The surface this binder covers on a Sphingomonas phosphohydrolase is built from several helices and the loops beside them. Nonpolar and aromatic side chains lie there alongside a histidine and a scattering of charged residues. The binder is a 63-residue helical minibinder. All structures and effects on binding described here come from calculation, not from experiment.

Target sequence: MLYPDSMVAEIFATFARHGAESYGENVTQIDHALQCAQLAVDHDCADTLVAAALLHDIGRLLEPAGNDGEHYGIDARHEDIGARALATCFPPTVTEPIRLHVAAKRYLCAVDAGYRATLSDASLSSLAVQGGAMTDEEVVRFRAEPFFAEAILLRRFDDWGKRTGCPVAALESYRPLLDALISTKVRHE

Starting binder: MLENASELMKQGRRVLRNVPDKGEAISIIQAIAEEQASLATTAEDKSAIDWIAEAIIILVQKR

Modelled complex:
Amino acid sequence: MLYPDSMVAEIFATFARHGAESYGENVTQIDHALQCAQLAVDHDCADTLVAAALLHDIGRLLEPAGNDGEHYGIDARHEDIGARALATCFPPTVTEPIRLHVAAKRYLCAVDAGYRATLSDASLSSLAVQGGAMTDEEVVRFRAEPFFAEAILLRRFDDWGKRTGCPVAALESYRPLLDALISTKVRHE
Amino acid sequence: MLENASELMKQGRRVLRNVPDKGEAISIIQAIAEEQASLATTAEDKSAIDWIAEAIIILVQKR
């Protein structure tokens, strides 16, 4: 990712280049991103969580070769890749829920007996590669994360945002929201 | 979709935004969670209500 003047343009270009990929889901990456953002809007979330929902899987698009490695048991770590790339211009209120959204899946698998059965086939496959349900020690550490609650809510949108044929707002409609969040980060640096 | 968990999230987020007193907001979210749990017919929906309520209450406390 570049400086703030080009960050939103680079995000949109990334979706244009790779957003049509599905990576094992029944929806494209761009459809999934837009559904998750729409769910956050419809559930009255802060703009930071809307942005986190929109961008949470961008790491899969930034380093697409990592997705192939999951077939061979290699964790793509897309949540880390995306959070690091976005941290140059977005505040932790956006990037930390993204970094934590895979951990939130592992957490819910450990603490909610019915949760695993609700996961898509792709999410179950990646869960195994990502380390499976959390241990008791991991649960304690994850609950102590400052953005634990946001990550839990983001994970719910991630799970819900996989419906085929779901109408969603266009990617361009999110430009003002993203511009505003980047401007806030720049002022604090 | 988990219908009652989603309704809790929608109503709870509105409380988080619109009810400035933390104690009052938490009490309202707990009441919504209890109502939605009583309406829920699946174990998955009931379970999701519990951890969604916890998450929203943490957000109230962080305000």

In the binder's first helix, M9 rests against target H43, L153, F157 and W160, while R13 and R17 reach the target loop around D44. In its third helix, A55, I58 and L59 gather around target A149, and S47 and W51 hydrogen bond to target D112. Each variant is compared with the current lead, which is initially this starting design.

The first variant combines M1L with S47Y. M1, at the tip of the binder, only grazes target L39, W160 and R163, while S47 has its hydrogen bond to target D112. Predicted affinity falls sharply, and neither substitution is kept. The variant cannot be placed reliably on the target, so there are no new contacts to read. A tyrosine ring may fit poorly where serine sat, but the two substitutions cannot be judged separately.

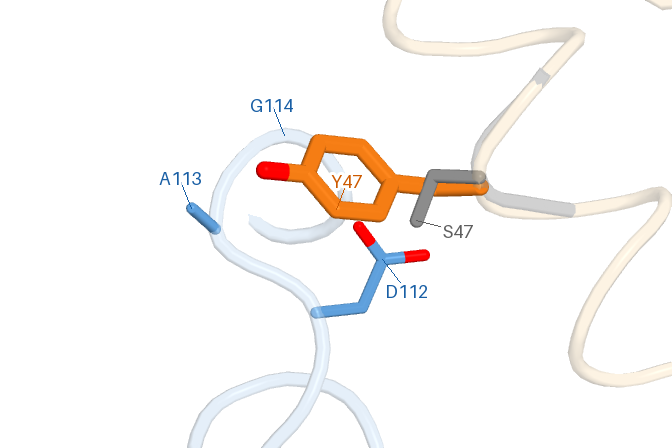
S47Y overlaid on the earlier design's pose, with the old side chain in gray, the new one in orange, and target D112, A113 and G114 in blue. Here and below, any dashes link polar atoms that lie close in one sampled model; some don't hold up in repeat predictions, and the text doesn't count them.

A55E and K62W both alter the third helix. A55 nestles against target A149, I152 and L153, and K62 forms a salt bridge with target E150 and a hydrogen bond to the backbone of target P146. Against the current lead, modelled binding is far weaker, and the pair is dropped. No dependable binding arrangement emerges. Burying a glutamate among nonpolar side chains is a plausible cause, though replacing the lysine may also contribute.

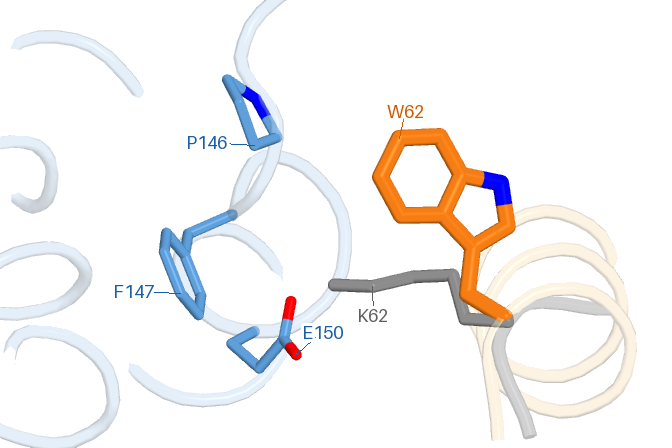
K62W overlaid on the earlier design's pose, beside target P146, F147 and E150.

A55V changes that alanine alone, keeping a nonpolar side chain opposite target A149, I152 and L153. With valine, the binder is predicted to grip the target less well, so alanine stays. V55 touches the same residues, which suggests a problem of fit. Its branched side chain may crowd a space sized for a methyl group, and valine is also less comfortable in a helix.

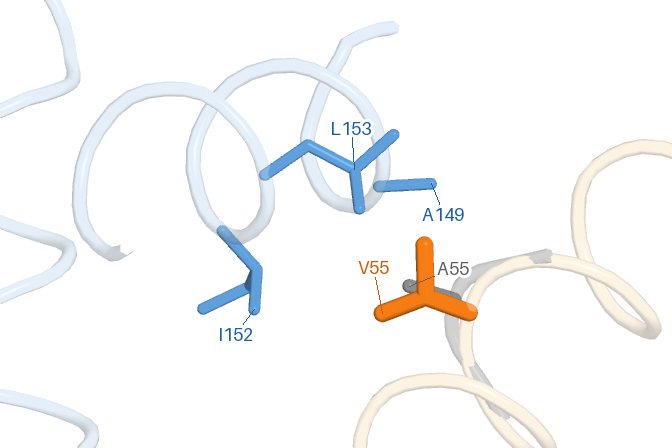
A55V with target A149, I152 and L153.

I28Q puts a polar residue in the second helix, where I28 has no lasting contact with the target. Predicted affinity goes up, and this variant becomes the current lead. Q28 makes no lasting contact either, so the interface does not explain the gain. An effect on the binder's own fold is one possibility.

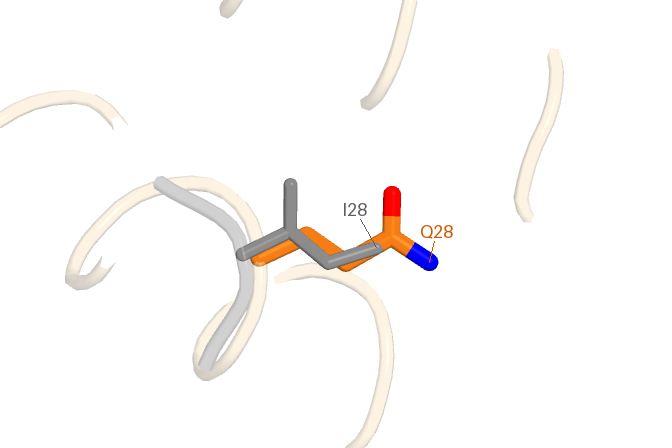
I28Q, with no target residue near enough to be drawn.

M9Q replaces the methionine lying against target H43, L153, F157 and W160. Computed binding is much weaker than for the current lead, and methionine is retained. Q9 still meets target H43, L153 and F157 but loses W160, and binder E54 loses its salt bridge to target R143. Although similar in length to methionine, glutamine ends in an amide that needs hydrogen bond partners, which this largely nonpolar patch probably supplies poorly.

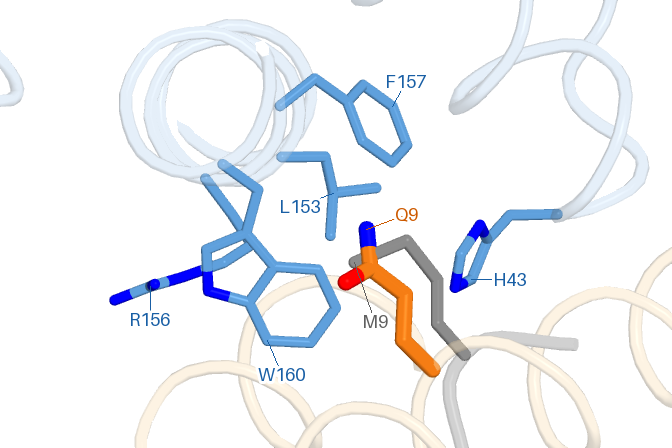
M9Q among target H43, L153, R156, F157 and W160.

R13Y and E44Q each remove a charge. R13 lies against target D44 and C45, and binder E44, in the third helix, against target T118. With both substitutions, the modelled grip improves, and both pass into the current lead. Y13 keeps the old contacts, reaches target L153 and hydrogen bonds to the backbone of target A46, while Q44 stays on T118. Binder M9, R14 and I56 gain contacts with target R156, D44 and L153, respectively, although binder I52 leaves target W160. The broader packing may explain the gain, but neither substitution can be credited alone.

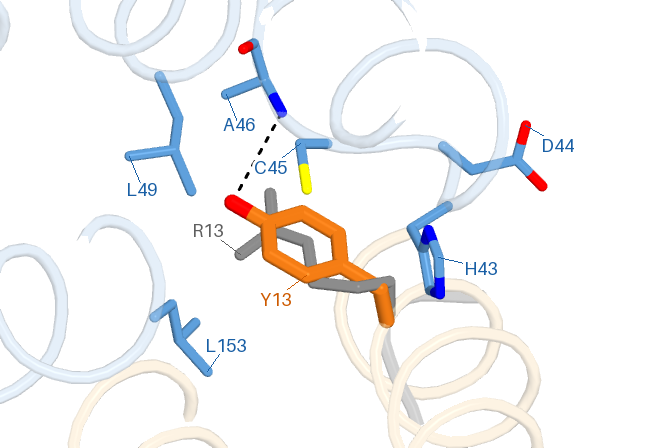
R13Y near target H43, D44, C45, A46 and L153.

S47R puts a long, positive side chain in place of the serine that hydrogen bonds to target D112. Predicted affinity stays about the same, and the current lead keeps serine. R47 lies against D112 and forms a salt bridge with it, while binder I56 loses touch with target L153. The new charge pair may only just repay the cost of shedding water and holding a flexible arginine still.

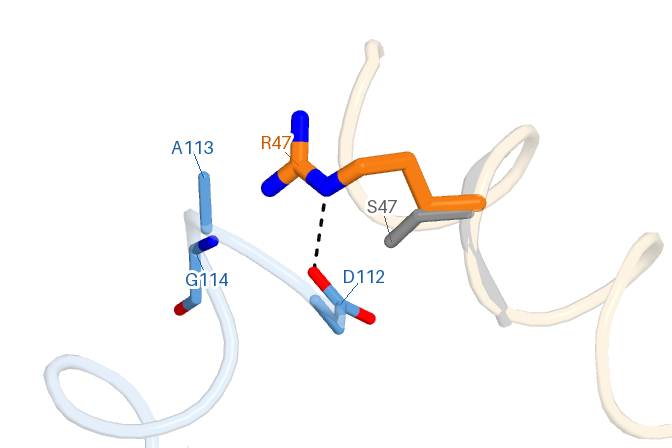
S47R beside target D112, A113 and G114.

L2N alters the binder's opening loop, where leucine leans on target R156. The variant and the current lead are about equivalent in computed binding, so leucine remains. N2 hydrogen bonds to target W160 instead, apparently exchanging one modest interaction for another.

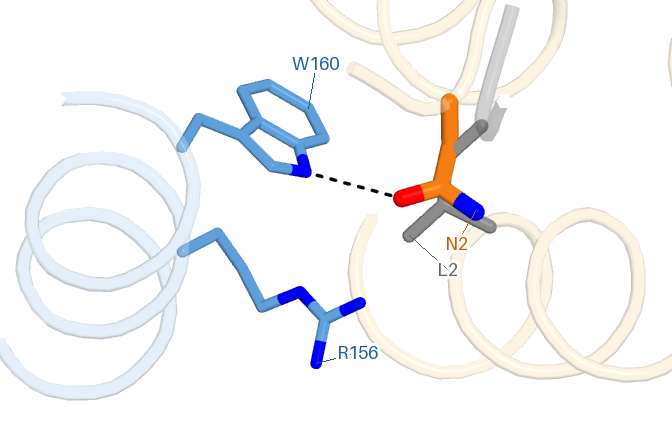
L2N with target R156 and W160.

L2G, K10L, W51R and K62Y arrive together. L2 touches target R156, and K10 touches target H43. W51 lies against target L108, I152 and R156 and hydrogen bonds to D112, while K62 engages target P146 and E150. With this set, the binder is expected to hold the target far less well, and none of it is kept. Its position on the target is too uncertain to assign contacts. Trading an aromatic ring for a positive charge near target R156 could be costly, but any of the substitutions may share responsibility.

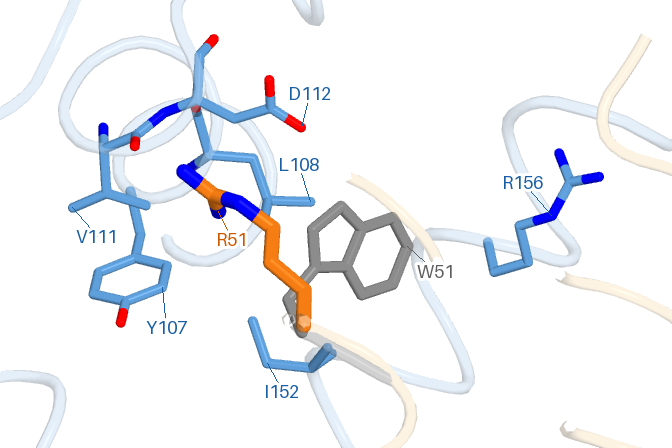
W51R overlaid on the earlier design's pose, near target L108, D112, I152 and R156.

I56L and L59V exchange nonpolar side chains in the third helix. I56 contacts target L153, and L59 spans target A149 and E150. Predicted affinity drops steeply, leaving the current lead unchanged. L56 only brushes L153, and the shorter V59 keeps E150 but no longer reaches A149. Both positions lose packing, which suggests that even chemically conservative substitutions can spoil a fit that depends on shape.

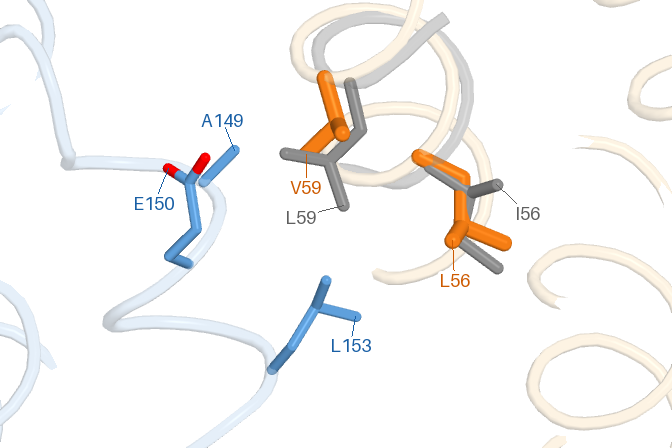
I56L and L59V facing target A149, E150 and L153.

A48S adds a hydroxyl to a third-helix alanine that just skims target D112. Modelled binding is on a par with the current lead, and the substitution is not carried forward. S48 hydrogen bonds to target R156, and binder W51 gains packing against D112. The new bond may add little because it replaces bonds that both partners could make with water.

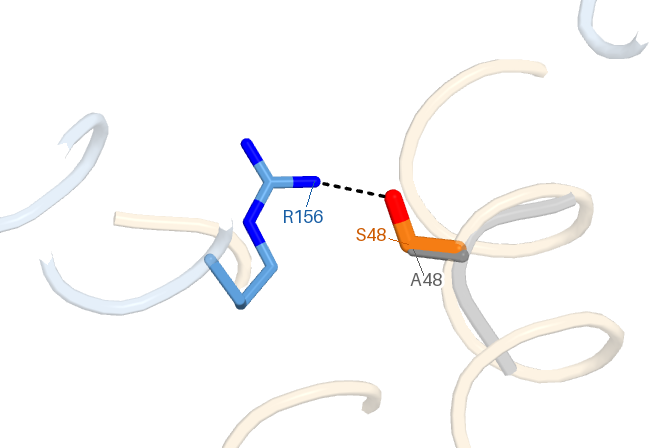
A48S beside target R156.

Y13N shrinks the tyrosine that touches target D44, C45 and L153 and bonds to the backbone of A46. With asparagine, the binder is predicted to grip better, making this the current lead. N13 stays against target D44 and hydrogen bonds to the backbone of target H43. It touches less of the target, so a short, well-placed polar group may suit this loop edge better than a bulky ring.

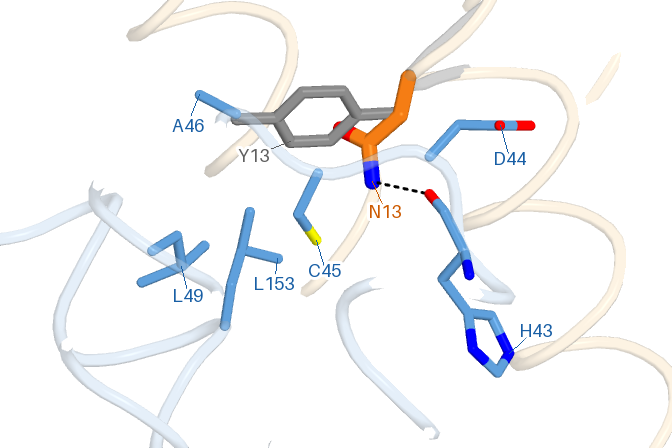
Y13N near target H43, D44, C45, A46 and L153.

L59Y enlarges the leucine resting on target A149 and E150. Predicted affinity goes down, and leucine is kept. Y59 retains both contacts, and binder Q44 gains one with target G114. However, binder A55 leaves target L153, and W51 loses both its packing against target L108 and its hydrogen bond to D112. The larger ring seems to shift the third helix, disturbing contacts well away from the substitution.

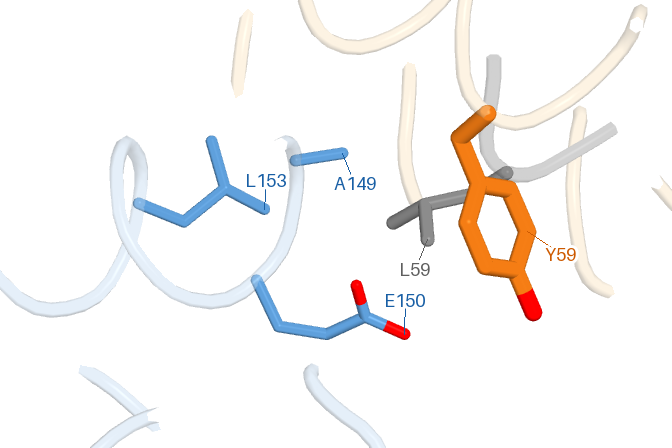
L59Y with target A149, E150 and L153.

Another variant pairs L59Y with R14L. In the current lead, L59 covers target A149 and E150, while R14 in the first helix lies against target D44 and forms a salt bridge with it. Computed binding is far weaker, and both substitutions are set aside. L14 still touches D44 but cannot pair with its charge, Y59 keeps only E150, and binder A55 and I56 both lose target L153. The penalty is larger than for L59Y alone, perhaps because the salt bridge matters more when the third helix fits poorly.

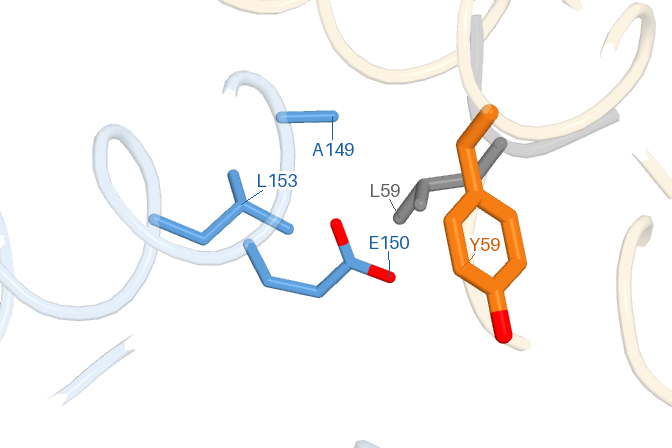
L59Y in the paired variant, facing target A149, E150 and L153.

L8A, A37K, W51H and K62Q are spread across the binder's helices. L8 and A37 have no persistent target contact. W51 touches target L108 and hydrogen bonds to D112, and K62 bonds to the backbone of target P146 and pairs with E150. With these substitutions, the predicted grip is better, and all four enter the current lead.

H51 lies against target L108, V111 and D112 and hydrogen bonds to the V111 backbone. Q62 keeps the P146 bond without the salt bridge. Elsewhere, binder S6 adds a backbone hydrogen bond to target H43, and binder Q44 and I52 gain packing against target G114 and W160, respectively, while binder R17 loses a bond to the backbone of target D44. The smaller ring at position 51 may let the binder settle more snugly, but no variant isolates its effect.

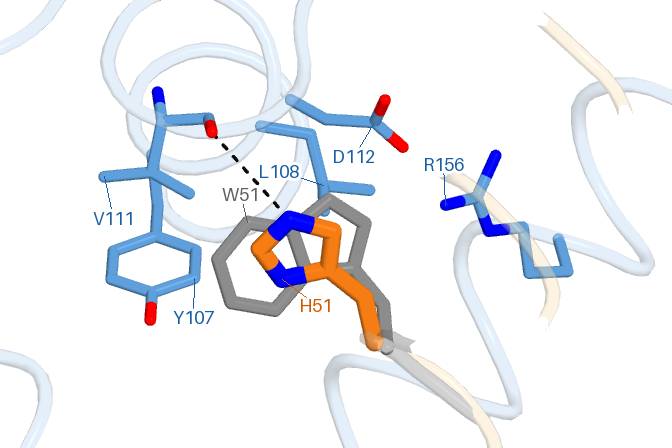
W51H among target Y107, L108, V111, D112 and R156.

E54Q neutralizes the third-helix glutamate that forms a salt bridge with target R143. Predicted affinity is essentially unchanged, and glutamate stays. Q54 gives up the bridge and makes only glancing contact with target Y107, suggesting that this charge pair contributes little overall.

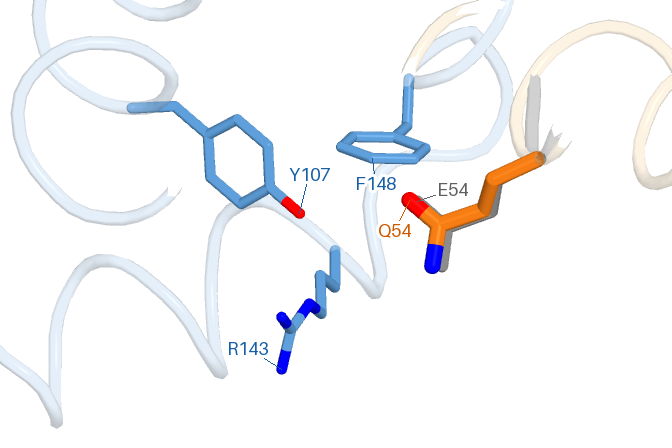
E54Q with target Y107, R143 and F148.

R14L now appears alone, replacing the arginine that touches target D44 and pairs with its charge. Modelled binding roughly matches the current lead, which keeps arginine. L14 preserves the packing without the salt bridge. The bridge thus seems dispensable here, with L59 in place, although the lead has also changed since the paired variant.

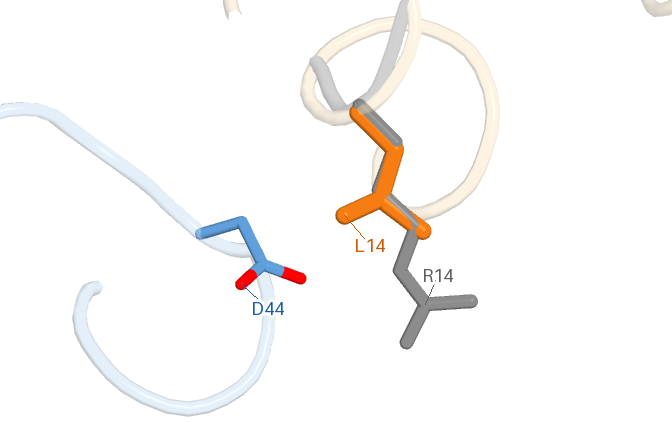
R14L beside target D44.

A5V enlarges a first-helix alanine that scarcely reaches target W160. With valine, the binder is expected to grip about as well as before, and the substitution is not adopted. V5 makes fuller contact with W160, but binder S6 loses its backbone hydrogen bond to target H43, and H51 leaves target L108. The gain and the losses may cancel.

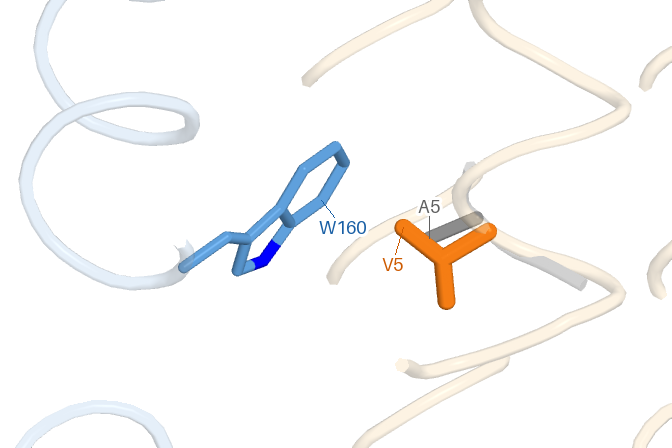
A5V beside target W160.

The best design overall carries L8A, R13N, I28Q, A37K, E44Q, W51H and K62Q relative to the start. Its predicted binding is far better than that of the starting binder, and its interface is modelled with confidence.

Final binder: MLENASEAMKQGNRVLRNVPDKGEAISQIQAIAEEQKSLATTAQDKSAIDHIAEAIIILVQQR

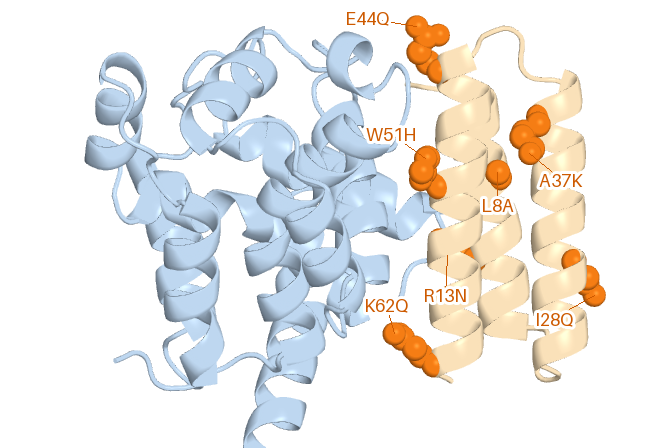
The whole final complex, with the target in pale blue, the binder in pale orange and side chains that differ from the start as orange spheres.

For this target, the predictions favor closely fitted nonpolar side chains on the binder's first and third helices. Methionine at position 9 suits the patch around target L153, F157 and W160, and a small alanine at 55 suits target A149, I152 and L153. Isoleucine at 56 and leucine at 59 extend that packing, with the evidence for 56 coming only from a paired substitution. Binder S6, I52 and I58 also make contacts, though no variant tests them.

Around this core, the predictions favor neutral polar side chains that hydrogen bond to the target's backbone. Asparagine at binder position 13 is the clearest case. Histidine at 51 and glutamine at 62 follow the same pattern, but are supported only as part of a group. Glutamine at 28 is also favored, without any lasting target contact. Adding a salt bridge at binder position 47, or removing one at 14 or 54, makes little predicted difference alone. The changes to avoid are a polar amide at 9, extra bulk at 55 or 59, and reshaping 56 and 59 so that they pull away from target L153 and A149.